Interviewer: A tyrosine stands out on one of the target's helices, with several binder side chains gathered around it. The target is a bacterial NAD-dependent epimerase/dehydratase domain-containing protein, and the binder is a 65-residue minibinder.

Target: MKRYIFASTIYVYSDSGSFYRASKQSCELFIESYQKEYGIDFTILRYGSLYGPRSDETNWIQHVIKAALNDGKIVRKGDGEEIREYIHVKDAALLTVKMMDEEYKNQYAVITGQQTMKIKDVLTLINEIMGNKLKIKFVKEGNEGHYEITPYSFKPKFAKKITSNSFVDFGQGILELLDLEYKKGNPHQQ

Starting binder: DDELIIDVFTIHDERIAKPFAKSDDDEDVKNAKNELQMEKIAMDYAYKIIKELGLNHIKLKVYYV

This is the structural model for those sequences.
Amino acid sequence: MKRYIFASTIYVYSDSGSFYRASKQSCELFIESYQKEYGIDFTILRYGSLYGPRSDETNWIQHVIKAALNDGKIVRKGDGEEIREYIHVKDAALLTVKMMDEEYKNQYAVITGQQTMKIKDVLTLINEIMGNKLKIKFVKEGNEGHYEITPYSFKPKFAKKITSNSFVDFGQGILELLDLEYKKGNPHQQ
Amino acid sequence: DDELIIDVFTIHDERIAKPFAKSDDDEDVKNAKNELQMEKIAMDYAYKIIKELGLNHIKLKVYYV
């Protein structure tokens, strides 16, 4: 065994993510200790907001794609001002392979998207692709999505944001997902 | 031996969040399911890239806990 590649999360930078975040933070600390005590090399990958083929409806982008095709309407909690850097799973995969290079031994990487978008702008883009036929409603409801960011809750080890010169354009990634989901409902239109 | 063995360790069990869930629709449970699924999908694509490029010196062992 030459190196551990660990799938961590960008949630380690936040107070969000509950037990999922806590488990990833704990694993990072154990991996660091194993490297120090036993010389077991690692690379820790902190994935951001992934989207792409093969996801189910727990993925918000996939949920929106299905709702757009099946219902013609989308309801979202909040005001849509949240900011996300969506990264296509195939781009994340290419960067993951890159991180196996020797120069990334005992390094931390942030693997997020290169296109920053507000959630409302994501929905506007999808609506435009669908011919502006979607009914989009934002509802102010509950405080379950109410997150506070405190500067002292946790400070993970420094990570380098890893990017590439080539990536799936977000609009093209949305078109891909729309086509795949449409074909599931219409298998004879190959 | 120049063989690169890469062990991917991840916690891929929604049961970590389930004992404290308010319901099956709990936002933390849904988020954990999404994050874990997407990590797996990204790793599956990485594995395919390694095979397609003929990177025979990279052998992946994927571990879920």

How do we know what a replacement does?

Designer: Structures and outcomes alike are computed, with each effect inferred from a predicted complex and nothing measured. Each design is compared with the baseline, the best one so far.

Interviewer: Do I5E and D24E make the binder bind better?

Designer: Yes, predicted binding goes up. On the binder's first strand, Ile5 lies against the target's Met1. Glu5 still pairs with the target's backbone and adds a salt bridge to its Lys2. That charge match plausibly helps, though loop residue 24, which makes no lasting contact, changes too. Both replacements enter the baseline.

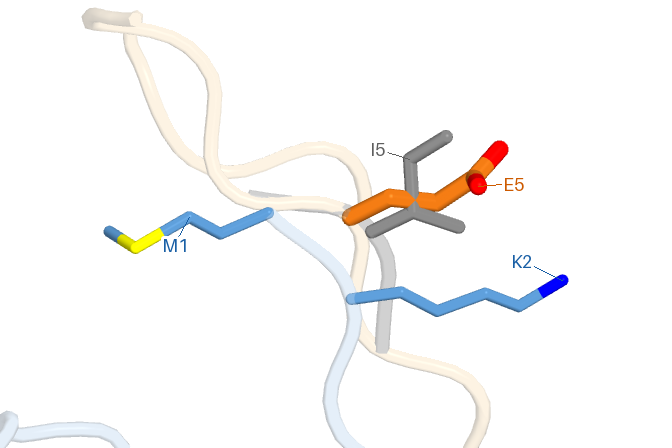
I5E beside the target's Met1 and Lys2, with the old side chain gray, the new one orange and target residues blue. Each close-up shows one of several predicted models, with close polar atoms joined by dashes; only those that persist from model to model count as bonds in the text.

Interviewer: What happens if we go with E5M, F9M, A17M and L60I?

Designer: Predicted binding gets weaker. Uncharged Met5 gives up the salt bridge. Met9 only grazes the target's Phe6, whereas Phe9 has both packing and backbone hydrogen bonds. Ile60 loses the target's Met100, while residue 17 stays on its Phe19. Any of those losses could matter.

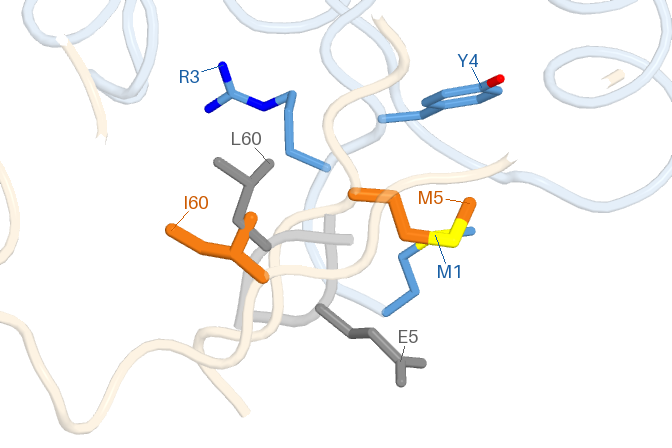
E5M and L60I, with the old binder laid onto the new pose and the target's Met1, Arg3 and Tyr4 drawn.

Interviewer: True or false: a design with D13Y, I16G, Y47R and V65I binds about as well as the baseline?

Designer: False; it is predicted to bind better. In the binder's first helix, Gly16 trades packing on the target's Phe19 for a backbone hydrogen bond with Tyr20, the tyrosine you mention. Losing the side chain may let the backbones approach. Tyr13 gives up its predecessor's contact with that tyrosine, Arg47 has no steady partner, and Ile65 brushes the target's Cys27. All four carry forward, with the credit unresolved.

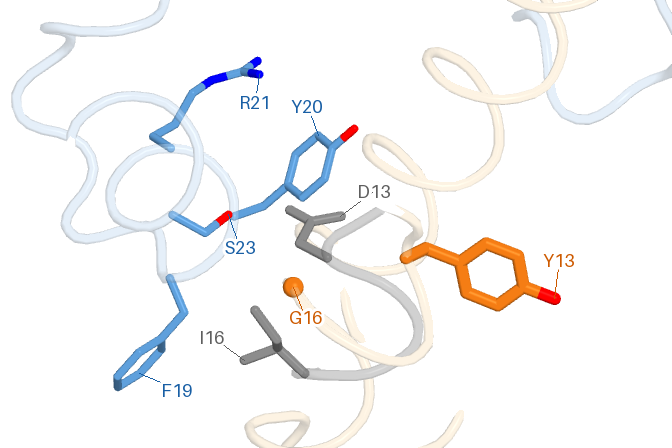
I16G and D13Y with the target's Phe19, Tyr20, Arg21 and Ser23.

Interviewer: With F20M and I58V, would the complex be more or less stable?

Designer: Much less stable, in the prediction. The binder's Met20 still meets the target's Phe19, but without an aromatic ring. On the second strand, the shorter Val58 hardly reaches the target's Met100. Both may loosen the hydrophobic fit.

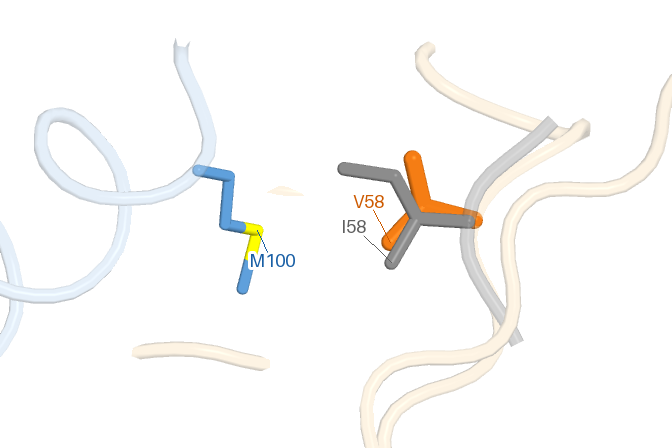
I58V beside the target's Met100.

Interviewer: What happens to binding with N34E and I50S?

Designer: It is predicted to fall sharply. Both sit in the binder's second helix. Glu34 keeps Asn34's contacts with the target's Thr58 and Asn59. Ile50 covers the target's Val97 and Met100, whereas small, polar Ser50 just skims the valine. That lost cover is the more visible suspect.

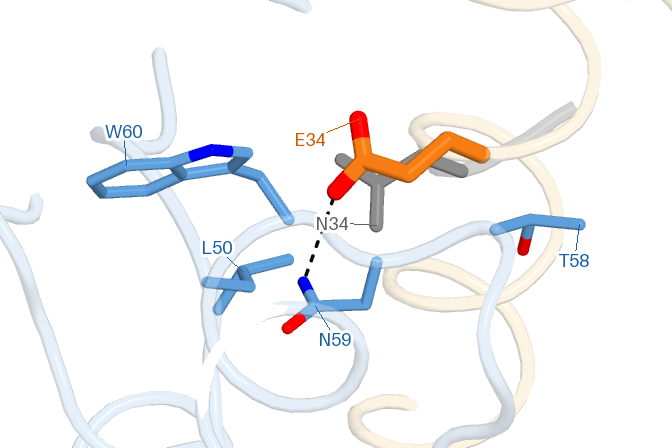
N34E with the target's Leu50, Thr58, Asn59 and Trp60.

Interviewer: Do F20W and M38F improve binding?

Designer: No, modelled binding is far worse. The binder's Trp20 loses the target's Phe19, and its Ile11 and Gly16 lose their hydrogen bonds to the target's Tyr20. Phe38 keeps Met38's neighbors, including the target's Leu50 and Tyr51, and adds Gly52. The larger ring at 20 may displace the first helix, though rigid Phe38 could also fit poorly.

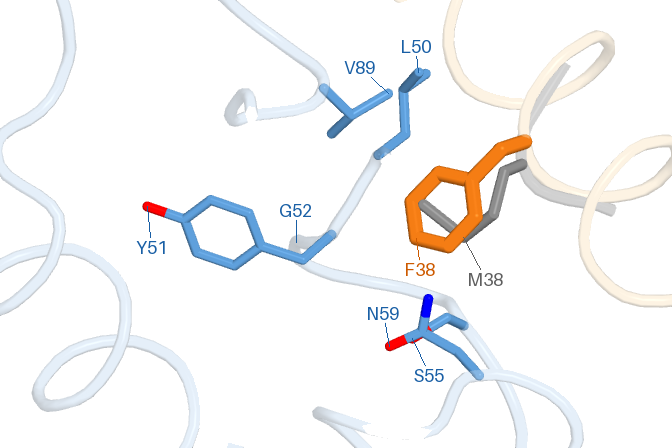
M38F among the target's Leu50, Tyr51, Gly52, Ser55, Asn59 and Val89.

Interviewer: What if we go with A32W, K33H, A42M and A46F?

Designer: Predicted binding gets much weaker, although all four gain target contacts. Trp32 adds Phe19, His33 hydrogen-bonds to Asp56, Met42 reaches Tyr47 and Ala92, and Phe46 meets Thr96, Val97 and Met100. Meanwhile, contacts slip along the binder's first strand. Bulk in place of three alanines may keep the second helix from seating properly.

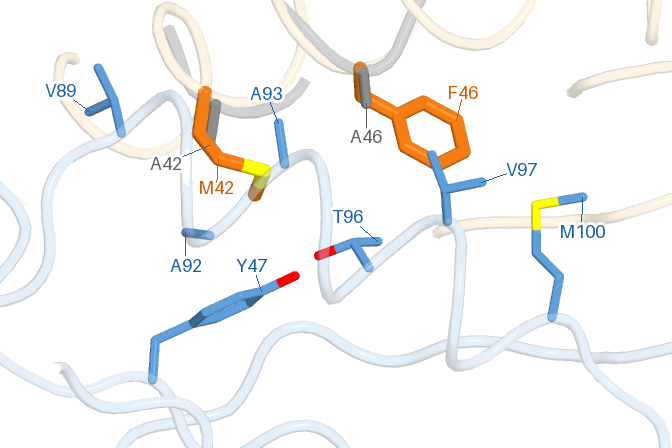
A42M and A46F against target residues including Tyr47, Ala93, Thr96 and Met100.

Interviewer: True or false: T10F and I49V leave binding about equal?

Designer: False; this design is expected to bind better. The binder's Phe10 swaps a hydrogen bond to the backbone of the target's Ala7 for packing on that residue. The smaller Val49 keeps the target's Leu94 and Val97 but releases Ala93, where the binder's Ala46 now settles. A closer fit is plausible, though neither replacement is isolated. Both join the baseline.

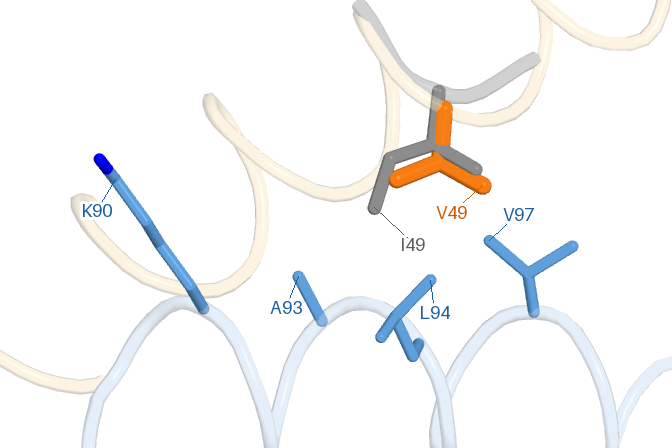
I49V with the target's Lys90, Ala93, Leu94 and Val97.

Interviewer: Would E5D and A46Y make the complex more or less stable?

Designer: Far less stable, as computed. The shorter Asp5 touches the target's Lys2 without the salt bridge. Tyr46 shifts from the target's Ala93 toward Val97, which the binder's Ile50 loses. Again, a large ring at 46 may crowd the helix.

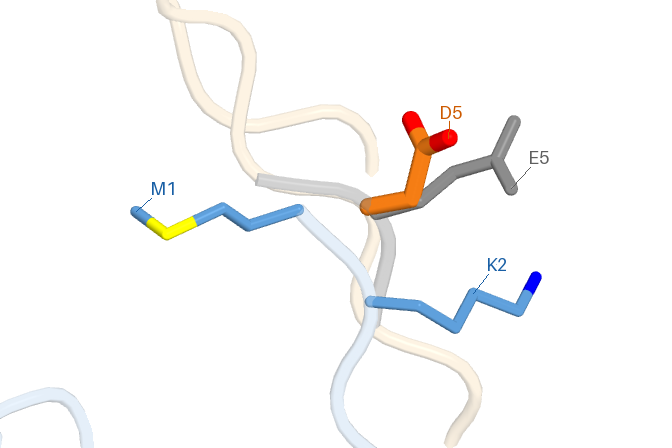
E5D beside the target's Met1 and Lys2.

Interviewer: What happens with I11V, Y13F, K33E and A46L?

Designer: Predicted binding drops steeply. The binder's Ile11 nestles among the target's Phe6, Tyr20, Ser23 and Lys24. Val11 shifts toward Cys27, and several binder contacts with the target's Tyr20 disappear. Phe13 and Glu33 gain packing on the target's Ser23 and Thr58, respectively, and Leu46 spreads onto its Val97 and Met100. I suspect the shortening at 11 or the bulk at 46.

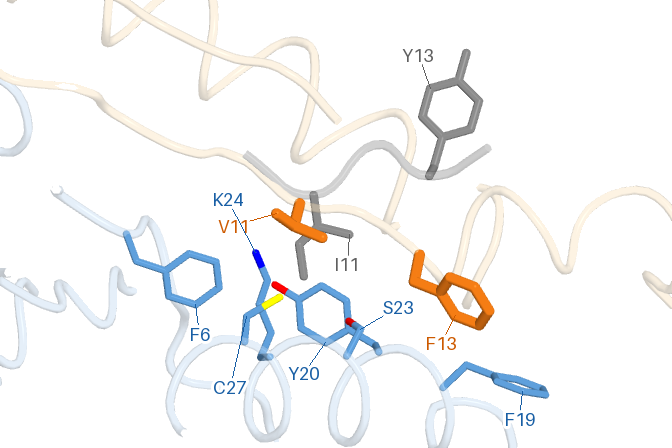
I11V and Y13F with the target's Phe6, Phe19, Tyr20, Ser23, Lys24 and Cys27.

Interviewer: Do I50E and L60Q give better binding?

Designer: No, it is predicted to be far worse. Both replacements lose the target's Met100, although Glu50 still touches its Val97. Charged and polar side chains are probably poor partners for this greasy patch.

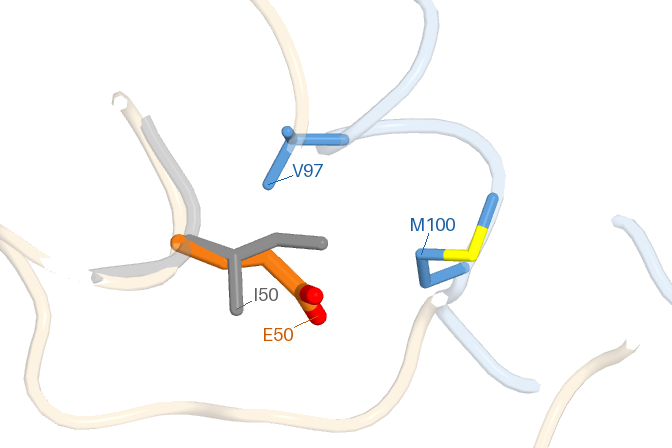
I50E with the target's Val97 and Met100.

Interviewer: And if we go with E5D and L60M?

Designer: Modelled binding gets weaker. Asp5 again lacks the salt bridge, and the binder's Met60 makes only glancing contact with the target's Met100. The drop is smaller than with E5D and A46Y, which hints that Tyr46 carries a cost of its own.

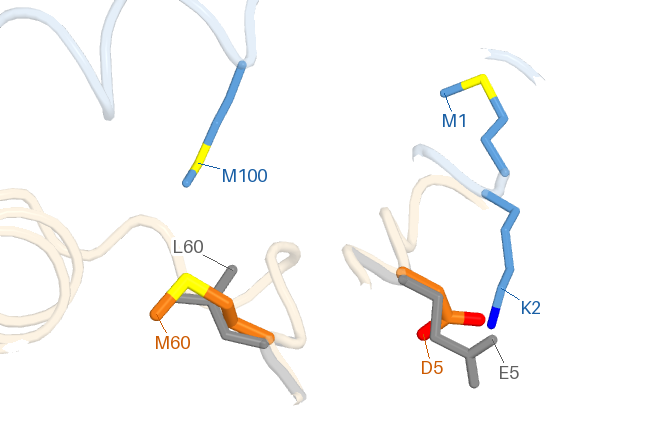
E5D and L60M with the target's Met1, Lys2 and Met100.

Interviewer: True or false: a design with E3Y, F20A, L36F and L60Y roughly matches the baseline?

Designer: False; its predicted binding is much worse. Tyr3 keeps the backbone bond to the target's Met1, and residue 36 still only brushes the target's Tyr20. But Ala20 and Tyr60 lose the target's Phe19 and Met100, respectively, and those two hydrophobic contacts are the likelier cost.

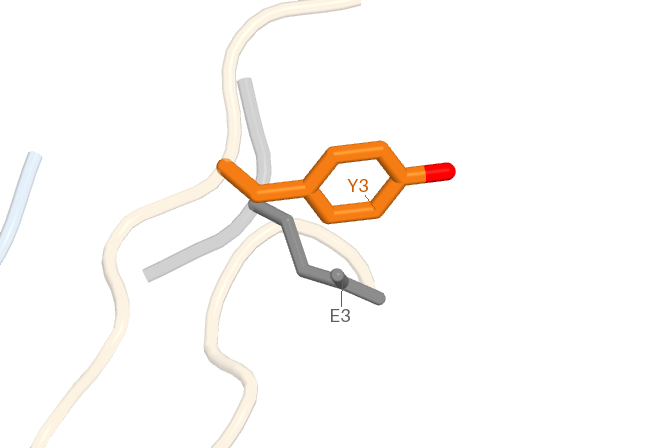
E3Y, with no target residue close enough to be drawn.

Interviewer: With L4Y and I11A, is the complex more or less stable?

Designer: Much less stable, by prediction. Tyr4 rests on the target's Met1 as Leu4 does. Ala11, however, scarcely reaches the target's Phe6 and Lys24 and loses its Tyr20 and Ser23. As with valine, a smaller side chain seems to underfill this pocket.

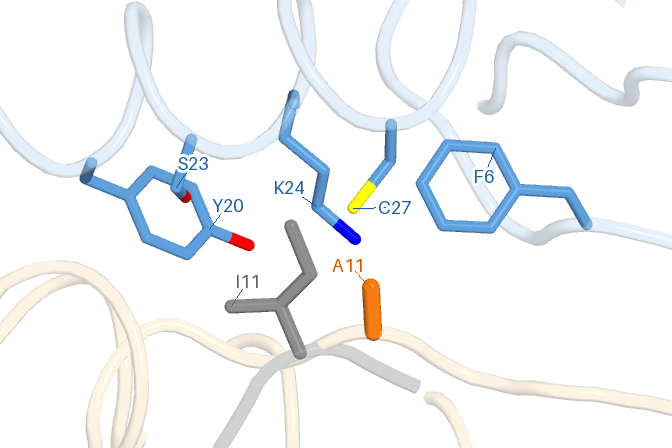
L4Y's companion replacement, I11A, with the target's Phe6, Tyr20, Ser23, Lys24 and Cys27.

Interviewer: What happens to binding with E27Q and Q37K?

Designer: It likely stays put, according to the prediction. Binder residue 27 has no lasting target contact either way. Gln37 hydrogen-bonds to the target's Asp56 and Thr58, while Lys37 forms a salt bridge with that aspartate, perhaps an even trade. The baseline stays.

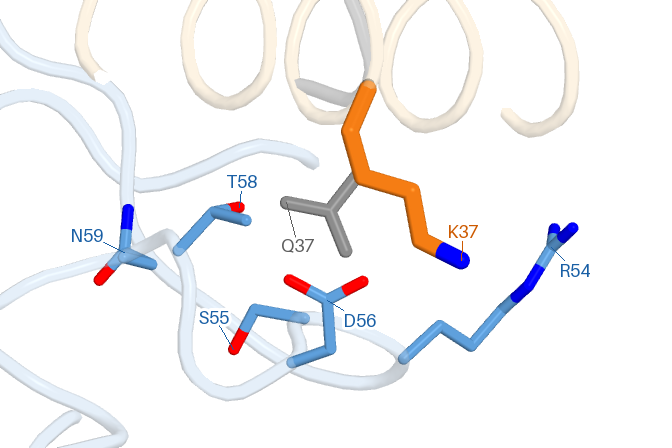
Q37K beside the target's loop from Arg54 to Asn59, including Asp56 and Thr58.

Interviewer: Do E27H and K48R help binding?

Designer: No, predicted binding is worse. His27 finds no steady partner, and Arg48, like Lys48, leaves a positive charge near the target's Arg54. Elsewhere, the binder loses some contacts with the target's Tyr20, but the replaced residues' own contacts don't explain the decline.

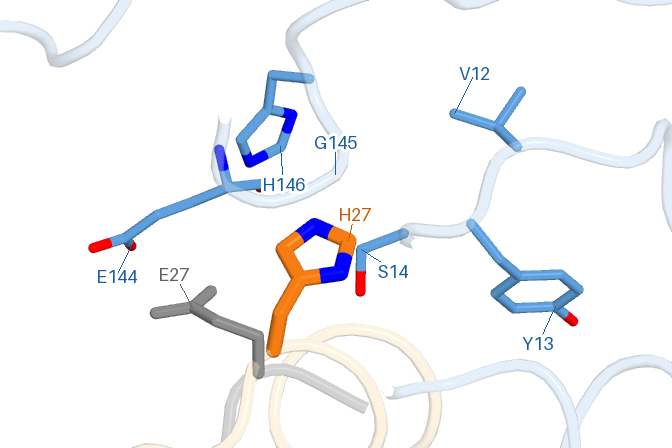
E27H with nearby target residues including Tyr13, Glu144 and His146.

Interviewer: What if we go with E27K, I41T, A42D and D44L?

Designer: Computed binding gets weaker. Lys27 stays out of steady contact, Thr41 loses the target's Ser55, and Leu44 leans on its Arg54. Asp42 gains hydrogen bonds to the target's Tyr47 and Thr96, but they may not repay the cost of burying a charge where an alanine sits.

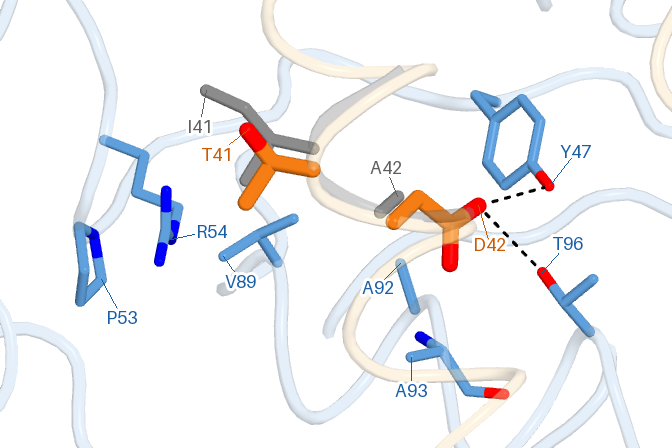
A42D and I41T with target residues including Tyr47, Arg54, Val89 and Thr96.

Interviewer: True or false: N34F and L36I leave binding about the same?

Designer: False; it is predicted to be far worse. Phe34 stays against the target's Thr58 and Asn59 but cannot make Asn34's hydrogen bond, and Ile36 loses a faint touch on the target's Tyr20. The missing bond may matter, but the N34E design keeps it and also fares poorly, so the cause is unsettled.

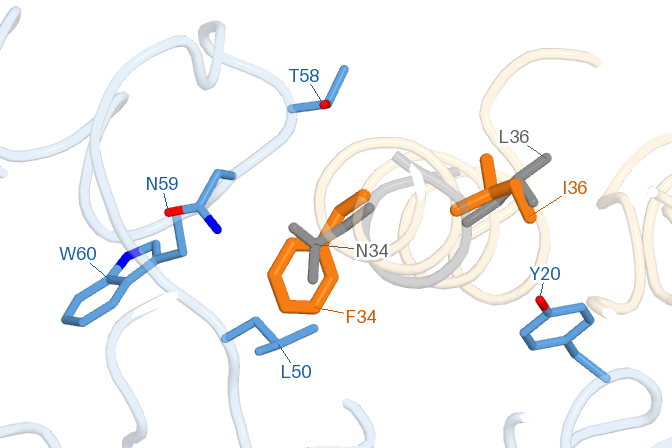
N34F and L36I with the target's Tyr20, Leu50, Thr58, Asn59 and Trp60.

Interviewer: Which design is best overall?

Designer: The one carrying I5E, T10F, D13Y, I16G, D24E, Y47R, I49V and V65I. It is predicted to bind far better than the start, with a confidently modelled interface.

Final binder: DDELEIDVFFIHYERGAKPFAKSEDDEDVKNAKNELQMEKIAMDYARKVIKELGLNHIKLKVYYI

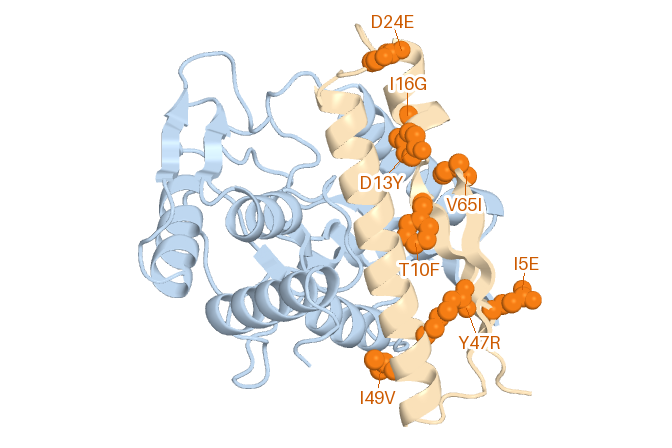
The whole final complex, with the target pale blue, the binder pale orange and side chains that differ from the start as orange spheres.

Interviewer: So what does this target want from a binder?

Designer: The predictions favor a strand paired with the target's first strand, with Glu5 reaching its Lys2 and Phe9 and Phe10 packing alongside. Around the target's Phe19 and Tyr20, they favor a full-sized Ile11, a tiny Gly16 and a phenylalanine at binder position 20.

Along the second helix, they favor polar Asn34 and Gln37, or lysine at 37, against the target's Asp56 to Asn59, with flexible Met38 beside its Leu50 and Tyr51. Small Ala42 and Ala46 and a compact Val49 suit the target helix around Ala93, while hydrophobic Ile50, Ile58 and Leu60 cover its Met100.

They argue against bulk at binder position 46, shrinking Ile11, replacing Phe20, or bringing polar groups to the target's Met100. Because the replacements come in groups, these preferences are inferences, and extra contacts alone do not promise better predicted binding.